Q: The target is 7-carboxy-7-deazaguanine synthase from Bacteroidia, possibly only one domain of it, and the binder covers a patch where an exposed strand, a long loop and parts of two helices meet. The target's sequence is: MKLIVNEIFYSLQGEGGRSGEASIFIRLTKCNLACSFCDTDFADGDVMTIDEILEEIKQYPCKWIIWTGGEPTIQLKDEYLAVFRKHGYKQAIETNGTRLVPSLIDYITCSPKQDYETIKSRIPVVNEIRIPVKVGDTIPDASIFPKADNYFLSPIFDGDKINLENVDYCVEQIKLNSQWKLSLQIHKLIHIE
The binder is a 92-residue, four-helix minibinder, and its starting sequence is: NVELAMQRFLQAMARHQEVKQRGDATDEDVLAASMAYSLATQALFAAAGKPKTPEQRQRMYPWRRRKERRRQQGGGPEAQEQNRREFFGLLQ

Modelled complex:
């Protein structure tokens, strides 16, 4: 049981319904969508066994894992998640919704990039939907997405700098359709990982 | 043996690039090639006597350096050549 791990770090969740909560982030390598401009460079990430990952994260007092990366559903399987669960970890995932989510995930954040209407049939229920928004984007009715506890618009930043035009646009769209809530990338505002 | 590890690394790198460029490659195909490539990279550094901590390994991979460089200057041929020099410099 092995994963290709880009990075592991302990920080606060800066976005969405778990914003402000301490979590162990495990970023899995991007292996499926980043190839359009021929990133022909050397291997990204380390191959780690599940036991090696457990040994590294046991130093942290928190029992929440966030699986992130490119698309973590490419690598994750329930048999891997079961090992972390046996060690007392709760497990969140940040997914683009293009693949089935393993059943042992405790908290699902879905951040769709495209083909919004195809996601519900694949993943009928999630904990939150979070979509990145810039000025001029069409904001669909939340009903096209999976059933969720929360539906967030996340204004796109200019790198690490807040973009107030995108924030203002999200606020206006939420006022027009209050199914949506605002989510800021707080980690960028306070300069944490 | 560093020479054998280098040969296997170069073969895994070439196979990984070939699989990524195939129009019929599945996510599972790309993942398998990525796994072999990452394992060959780890074996190369171990054979060179330079196995790294998680932090040092992440610093060695040009993915993180290339992200920083792209923010500042883009990812053209010159940035790619610099990434190669930095990577192979770590083996020295």
């Amino acid at each position: 049981m092995k994963l290709i791990v880009n990075e592991i770090f302990y920080s606060l969740q800066g976005e969405g319904g778990r914003s402000g909560e301490a979590s162990i982030f495990i970023r899995l390598t991007k292996c499926n969508l980043a190839c359009s401009f021929c990133d022909t460079d050397f291997a990204d990430g380390d191959v780690m066994t599940i036991d090696e990952i457990l040994e590294e994260i046991k130093q942290y007092p928190c029992k929440w894992i966030i699986w992130t990366g490119g698309e973590p559903t490419i690598q994750l399987k329930d048999e891997y998640l079961a090992v972390f669960r046996k060690h007392g970890y709760k497990q969140a995932i940040e997914t683009n919704g293009t693949r089935l989510v393993p059943s042992l995930i405790d908290y699902i954040t879905c951040s769709p990039k495209q083909d919004y209407e195809t996601i519900k049939s694949r993943i009928p229920v999630v904990n939150e939907i979070r979509i990145p928004v810039k000025v001029g984007d069409t904001i669909p009715d939340a009903s096209i997405f999976p059933k969720a506890d929360n539906y967030f618009l996340s204004p796109i930043f200019d790198g690490d700098k807040i973009n107030l035009e995108n924030v203002d646009y999200c606020v206006e769209q939420i006022k027009l359709n209050s199914q949506w809530k605002l989510s800021l990338q707080i980690h960028k505002l306070i300069h944490i990982e | 043996n560093v020479e054998l590890a280098m040969q296997r690394f170069l073969q895994a790198m070439a196979r990984h690039q070939e699989v990524k460029q195939r129009g019929d490659a599945t996510d599972e195909d790309v993942l398998a090639a990525s796994m072999a490539y990452s394992l060959a990279t780890q074996a190369l550094f171990a054979a060179a006597g330079k196995p790294k901590t998680p932090e040092q390994r992440q610093r060695m991979y040009p993915w993180r350096r290339r992200k920083e460089r792209r923010r500042q200057q883009g990812g053209g041929p010159e940035a790619q050549e610099q990434n190669r020099r930095e990577f192979f410099g770590l083996l020295q």
What does that patch offer a binder?

A: Mixed chemistry. The target's loop carries acidic Asp39 and Asp44 beside the exposed ring of Phe42. Its strands offer Lys2, Ile4, Asp46 and Val47, with greasy Ile74 and polar Gln75 on a helix and basic Arg99 off to one side. In the starting design, binder helix 1 leans on Phe42, helix 2 runs from Arg99 to Val47, helix 3 brings arginines to the acids, and helix 4 returns to Phe42. Every structure here, and every gain, loss or tie, is a computed estimate, not a laboratory measurement.

Q: Consider E28P, on binder helix 2. Does it raise, lower, or preserve binding to the target?

A: Lowers it, by prediction, so the starting design stays the current lead. Glu28 forms a salt bridge with the target's Arg99; with Pro28 the modelled complex no longer settles into a reliable arrangement. Proline carries no charge to offer Arg99 and fits poorly within a helix, which probably explains the loss.

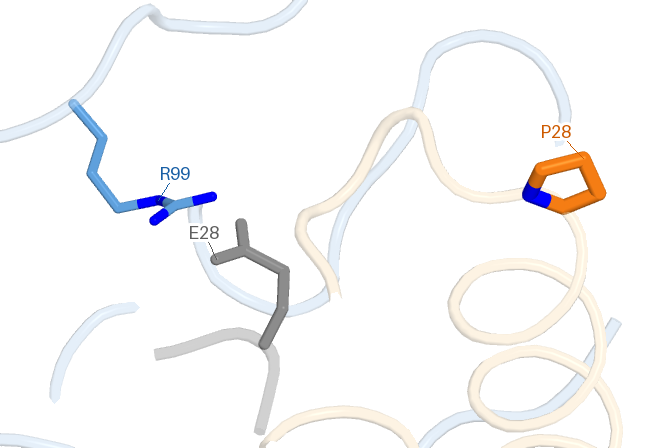
E28P laid onto the earlier design's pose, with the old side chain in gray, the new one in orange and the target's Arg99 in blue. In every panel, a dashed line is a polar contact in that particular model; the text goes by what most predictions agree on, which may be fewer bonds.

Q: Summarise the binding consequence of the Q58F variant, on helix 3, for the target.

A: Essentially unaltered predicted binding, and the current lead stays. Gln58 only grazes the target's Ile8, and Phe58 finds no lasting contact either. With so little engaged before or after, there is probably little to win or lose here.

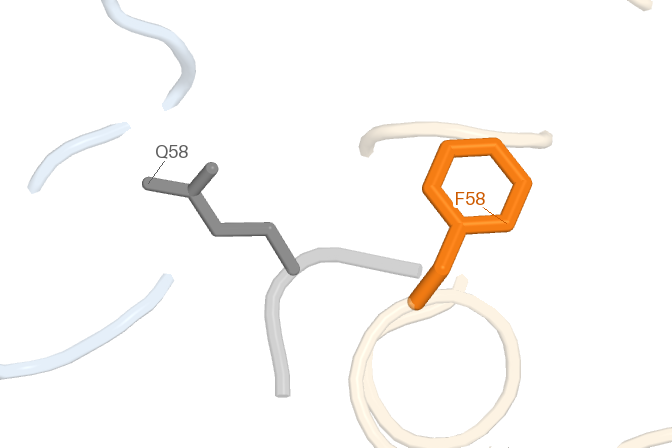
Q58F, with the old binder laid onto the new pose and no target residue close enough to be drawn.

Q: True or false: D27Y, next to Glu28 on helix 2, would boost the binder's affinity for the target.

A: False; predicted affinity goes down, and by a large margin. The current lead is kept. Asp27 pairs with the target's Arg99 in a salt bridge, while the model with Tyr27 gives no dependable placement. Tyrosine has no negative charge to set against that arginine, a likely part of the problem.

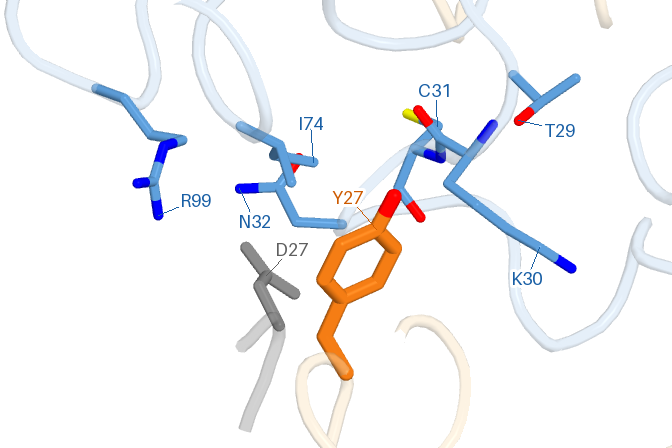
D27Y beside the target's Thr29, Lys30, Cys31, Asn32, Ile74 and Arg99.

Q: Tighter or looser binding after H16K/Q17R, two neighbouring changes on helix 1?

A: Tighter, the model predicts, and this variant becomes the current lead. Neither His16 nor Gln17 holds a steady contact beforehand. Afterwards Lys16 forms a salt bridge with the target's Asp44, and the Arg17 side chain hydrogen-bonds to the backbone of Asp39. The binder also shifts, bringing its Gln80 against Thr40 and its Phe87 against Ala43. Two positive charges plausibly suit this acidic loop, but the changes come together, so neither can claim the gain.

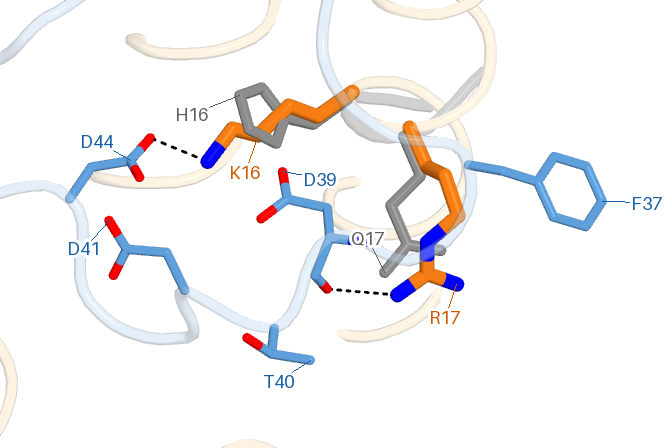
H16K/Q17R with the target's Phe37, Asp39, Thr40, Asp41 and Asp44.

Q: Claim: the F87I variant, changed on helix 4, is a better binder than the current lead. Agree or disagree?

A: Disagree; it is predicted to bind worse, and the current lead stands. Phe87 rests against the target's Phe42 and Ala43, whereas Ile87 only brushes Leu189 as the binder shifts. The binder's Phe9 picks up Phe42, Lys20 meets Leu33 and Ser34 hydrogen-bonds to Asp44, but Met13 leaves Phe42, Gln80 leaves Thr40 and Arg57 loses its salt bridge with Glu56. Isoleucine has no aromatic ring to set against Phe42, which may be why the new contacts don't compensate.

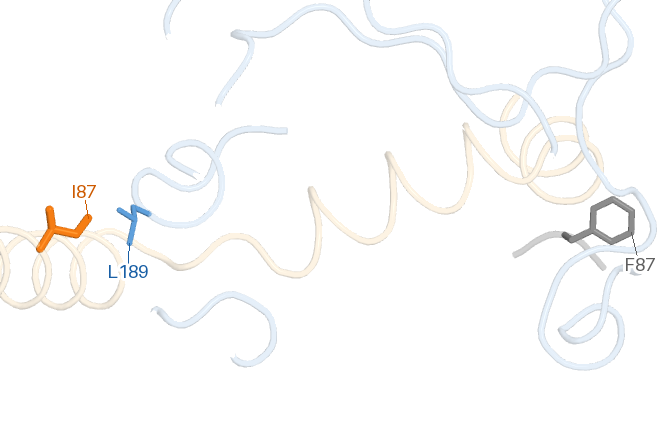
F87I, with the old binder laid onto the new pose and the target's Leu189 drawn.

Q: Consider L31A, on helix 2. Does it raise, lower, or preserve binding to the target?

A: Lowers it, with a large predicted drop, so the current lead is unchanged. Leu31 sits against the target's Gln75, and with Ala31 the modelled complex loses any trustworthy arrangement. Alanine keeps only a stub of leucine's greasy side chain, probably too little to do the same job.

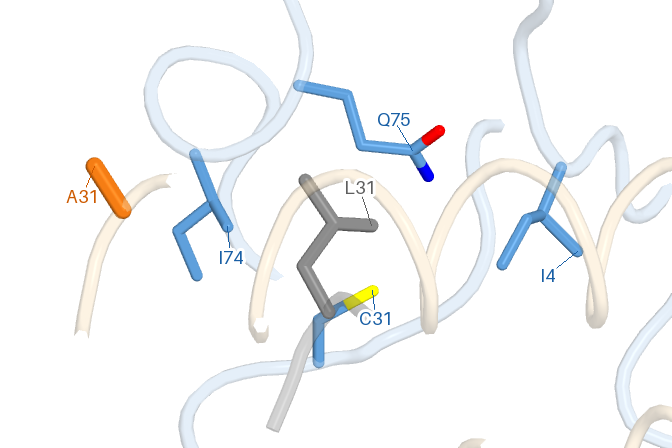
L31A laid onto the earlier design's pose, near the target's Ile4, Cys31, Ile74 and Gln75.

Q: Summarise the binding consequence of the K20L variant, on helix 1, for the target.

A: Enhanced predicted binding; this variant is the new current lead. Lys20 gives up a salt bridge with the target's Asp39, and Leu20 lies against Asn32 and Ala34 instead. The binder shifts, so that its Tyr37 rests on Asp41 and hydrogen-bonds to that residue's backbone, while its Thr41 reaches Ala43. Gln80 loses Thr40. Leucine's greasy surface seems to suit this stretch of loop better than a charge does.

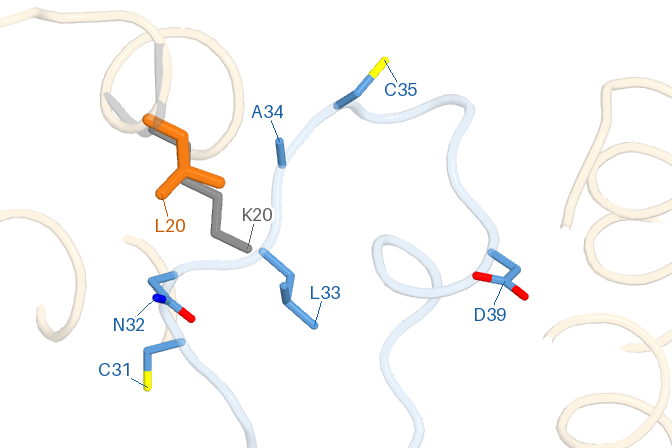
K20L near the target's Cys31, Asn32, Leu33, Ala34, Cys35 and Asp39.

Q: True or false: K52M, in the loop before helix 3, would boost the binder's affinity for the target.

A: False; predicted affinity goes down, and the current lead stays. Lys52 lightly meets the target's Asp46, and Met52 holds nothing steadily. In the shifted pose the binder's Leu10 and Met13 reach Phe37, and Met13 also reaches Cys35, but Tyr37 loses its contacts with Asp41 and Thr41 loses Ala43. Methionine has no polar group to offer an acidic neighbour, which may contribute.

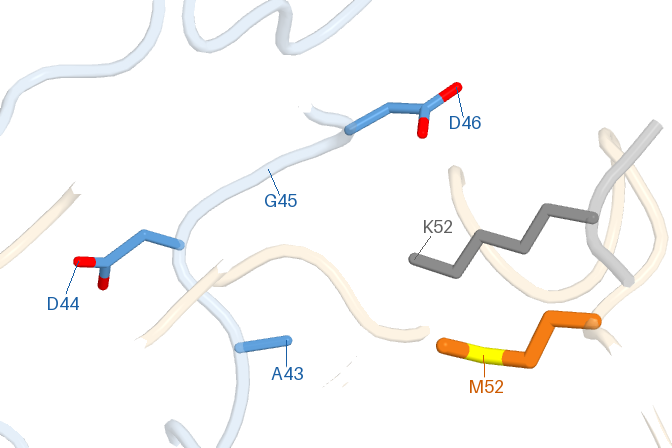
K52M near the target's Ala43, Asp44, Gly45 and Asp46.

Q: Tighter or looser binding after Y37L, in the middle of helix 2?

A: Looser, and by a wide margin in the predictions; the current lead remains. Tyr37 lies against the target's Asp41 and Ala43, and its side chain hydrogen-bonds to the backbone of both. Leu37 merely grazes Phe42 and Ala43, and the binder's Lys67 also loses a hydrogen bond to the backbone of Phe42. Leucine has no hydroxyl group, so it cannot replace those hydrogen bonds, a likely reason for the drop.

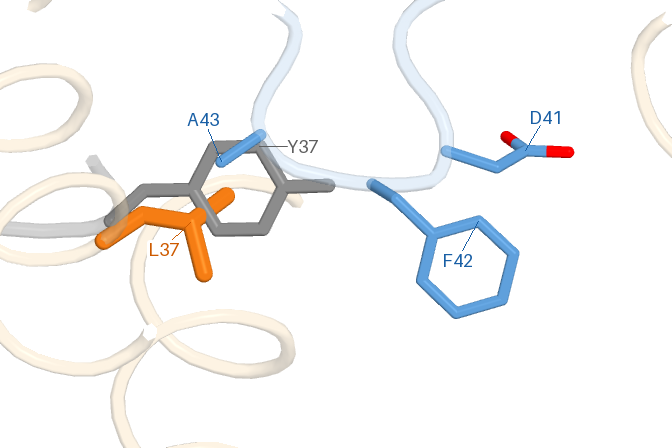
Y37L with the target's Asp41, Phe42 and Ala43.

Q: Claim: the R17Y variant, on helix 1, is a better binder than the current lead. Agree or disagree?

A: Disagree; it is predicted to bind far worse, and the current lead is kept. This is surprising from the contacts alone, since Arg17 now only skims the target's Ser36. Even so, no reliable arrangement emerges with Tyr17. Losing a positive charge near an acidic loop may matter, though the contacts don't show it directly.

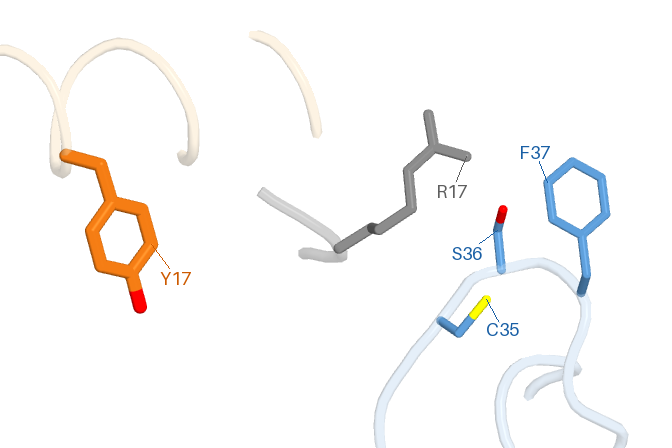
R17Y laid onto the earlier design's pose, near the target's Cys35, Ser36 and Phe37.

Q: Consider M13R, also on helix 1. Does it raise, lower, or preserve binding to the target?

A: Lowers it, with a large predicted loss; the current lead stays. Met13 has no steady contact in this lead, and Arg13 makes only slight ones with the target's Cys35 and Phe37. The shifted binder gains Asp27 against Ile74, Thr41 against Phe42 and Trp63 against Asn6. However, Tyr37 loses its hydrogen bonds to the backbones of Asp41 and Ala43, and its packing against Asp41. That loss may account for the drop; position 13's own contacts do not.

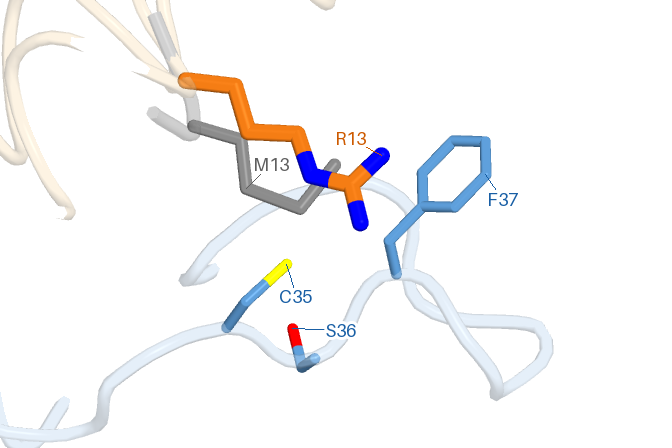
M13R with the target's Cys35, Ser36 and Phe37.

Q: Summarise the binding consequence of the L31I variant, on helix 2, for the target.

A: Strongly reduced predicted binding, and the current lead holds. Leu31 again starts against the target's Gln75, and Ile31 leaves the model without a dependable pose. Isoleucine is as greasy as leucine and much the same size, so neither property explains both this result and alanine's. The different branching of the side chain may be what matters.

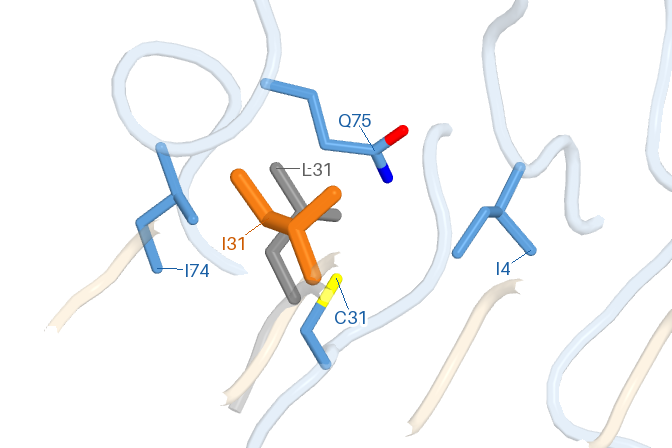
L31I near the target's Ile4, Cys31, Ile74 and Gln75.

Q: True or false: Q42M, near the end of helix 2, would boost the binder's affinity for the target.

A: False; predicted affinity falls a long way, and the current lead stays. Gln42 lies against the target's Val47 and hydrogen-bonds through its side chain to that residue's backbone. With Met42, no trustworthy pose is found. Methionine is similar in length but lacks the amide group, so the missing hydrogen bond is a reasonable suspect.

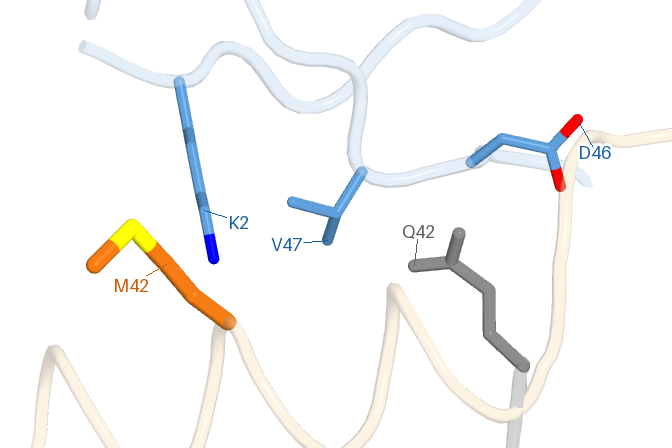
Q42M laid onto the earlier design's pose, near the target's Lys2, Asp46 and Val47.

Q: Tighter or looser binding after P62A, within helix 3?

A: Tighter, by prediction, and this variant takes over as the current lead. Neither Pro62 nor Ala62 holds the target. Elsewhere, the binder's Arg17 now rests on Phe37 and its Ser38 side chain hydrogen-bonds to the backbone of Gly45, while Lys67 loses its bond to the backbone of Phe42. Alanine suits a helix better than proline, so a steadier helix 3 may be helping indirectly.

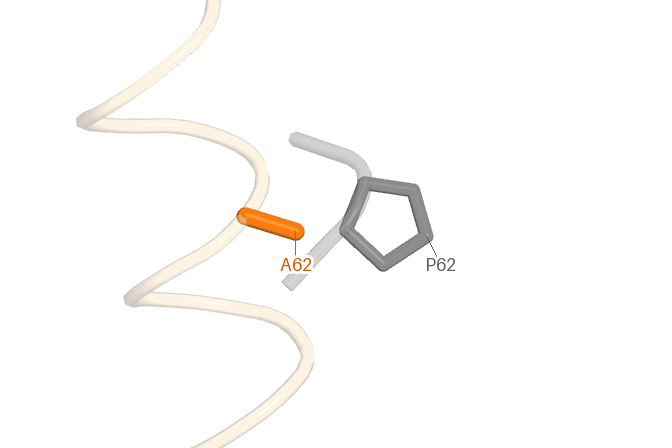
P62A, with the old binder laid onto the new pose and no target residue close enough to be drawn.

Q: Claim: the R17L/R65Y variant, with one change on helix 1 and one on helix 3, is a better binder than the current lead. Agree or disagree?

A: Disagree; it is predicted to bind far worse, so the current lead stays. Arg17 rests on the target's Phe37, and Arg65 forms a salt bridge with Glu7 while lying against it. With Leu17 and Tyr65, the model finds no dependable pose. Both changes remove a positive charge, which may hurt near this acidic surface, but the pair cannot show which one does the damage.

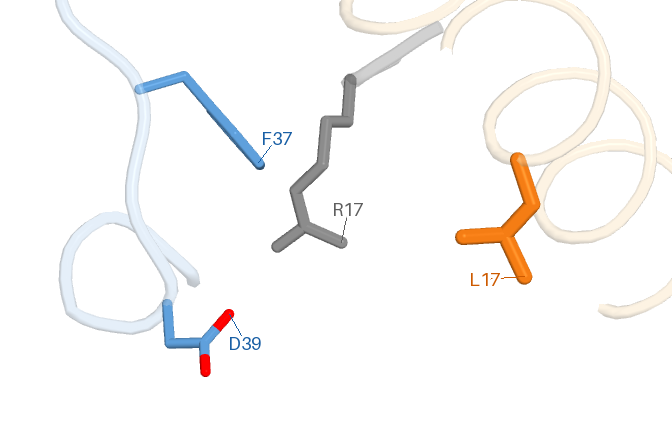
The R17L change laid onto the earlier design's pose, near the target's Phe37 and Asp39.

Q: Consider L39K, on helix 2. Does it raise, lower, or preserve binding to the target?

A: Lowers it, again by a large predicted margin, and the current lead is retained. Leu39 lies against the target's Val47; Lys39 leaves no reliable pose. A charged side chain is a poor partner for greasy valine, a probable reason.

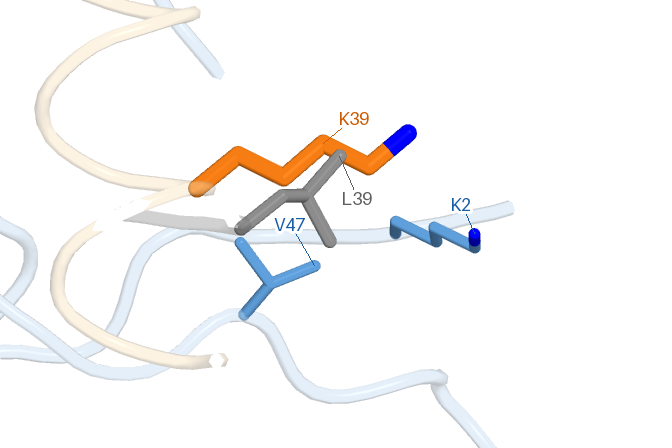
L39K laid onto the earlier design's pose, near the target's Lys2 and Val47.

Q: Summarise the binding consequence of the K52H variant, back in the loop before helix 3, for the target.

A: Greatly enhanced predicted binding, making this the current lead. Lys52 gives up a salt bridge with the target's Glu52 and a side-chain hydrogen bond to the backbone of Val47; His52 rests against Asp46 instead. Helix 1 adjusts too: Met13 moves from Phe42 to Asp41, Lys16 meets Cys31, and Arg17 trades Phe37 for a hydrogen bond with Thr40. The binder's Val30 leaves Cys31. Histidine's flat, polar ring may suit Asp46, though that alone hardly explains so large a gain.

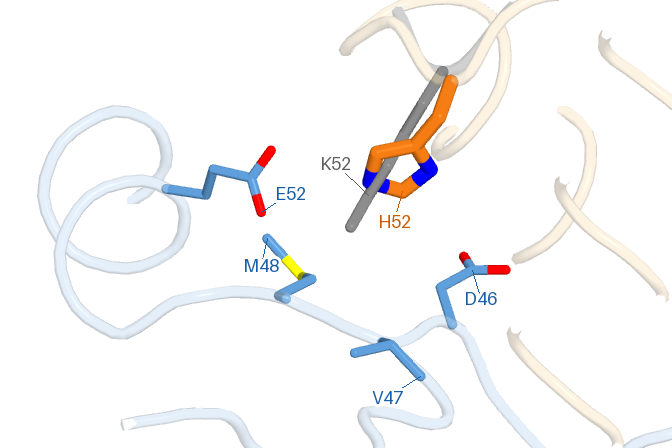
K52H with the target's Asp46, Val47, Met48 and Glu52.

Q: True or false: Y61N, on helix 3, would boost the binder's affinity for the target.

A: False; predicted affinity drops sharply, and the current lead stays. Tyr61 lies across the target's Asn6, Glu7, Ile8 and Glu56 and hydrogen-bonds to Glu56. Asn61 just grazes Asn6 and Asp46. The binder's Met35 gains Lys2, Arg57 gains Asp46 and Arg64 bonds to the backbone of Gly45, but Arg17 loses Thr40 and Tyr37 loses its bond to Thr40's backbone. Asparagine is smaller and has no aromatic ring, so it probably cannot cover the same surface.

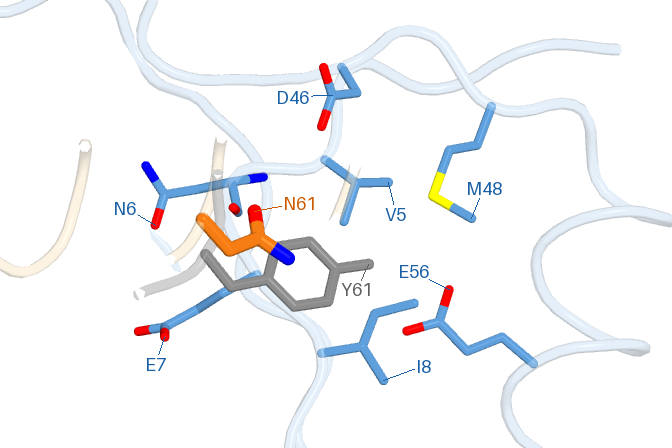
Y61N with the target's Val5, Asn6, Glu7, Ile8, Asp46, Met48 and Glu56.

Q: Which design finishes as the overall best?

A: The K52H variant, which also carries H16K/Q17R, K20L and P62A. It is predicted to bind far better than the starting design, with a confidently modelled interface. Its sequence is: NVELAMQRFLQAMARKREVLQRGDATDEDVLAASMAYSLATQALFAAAGKPHTPEQRQRMYAWRRRKERRRQQGGGPEAQEQNRREFFGLLQ

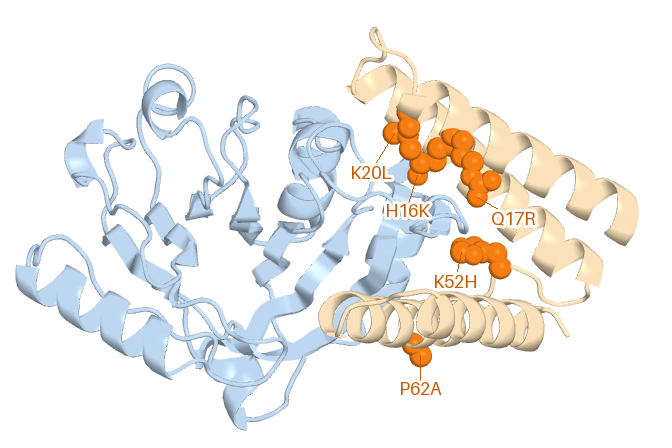
The whole final complex, with the target in pale blue, the binder in pale orange and the side chains that differ from the start as orange spheres.

Q: So what does this target want from a binder?

A: The predictions favor a helix 2 that is left largely alone. Tyr37 should stay a tyrosine, able both to lie against the Phe42 loop and to hydrogen-bond to its backbone. Gln42 should keep its amide for the backbone of Val47, and Leu39 should stay greasy beside that valine. Leu31 should remain leucine, since even isoleucine fails. Acidic side chains at 27 and 28 suit the target's Arg99; tyrosine at 27 and proline at 28 are to be avoided.

On helix 1, leucine at 20 is favored over lysine, and methionine at 13 over arginine. Arginine at 17 looks valuable near Thr40 and Asp41: tyrosine there fails alone, while leucine fails only alongside R65Y. Lys16 arrived with Arg17, so its own worth is unproven.

On helix 3, Tyr61 supplies a broad aromatic surface that asparagine cannot. Arg65 faces Glu7 and Glu193 and is probably worth keeping, though it was never changed alone. Alanine beats proline at 62 without touching the target, and position 58 tolerates phenylalanine. In the loop before it, histidine at 52 is strongly favored and methionine is not. On helix 4, Phe87 should keep its ring for Phe42.

The broad pattern is positive charge towards the acidic loop, negative charge towards Arg99, greasy or aromatic side chains where the surface is greasy, and no loss of side chains that hydrogen-bond to the target's backbone. Whether any of these designs truly binds remains unknown.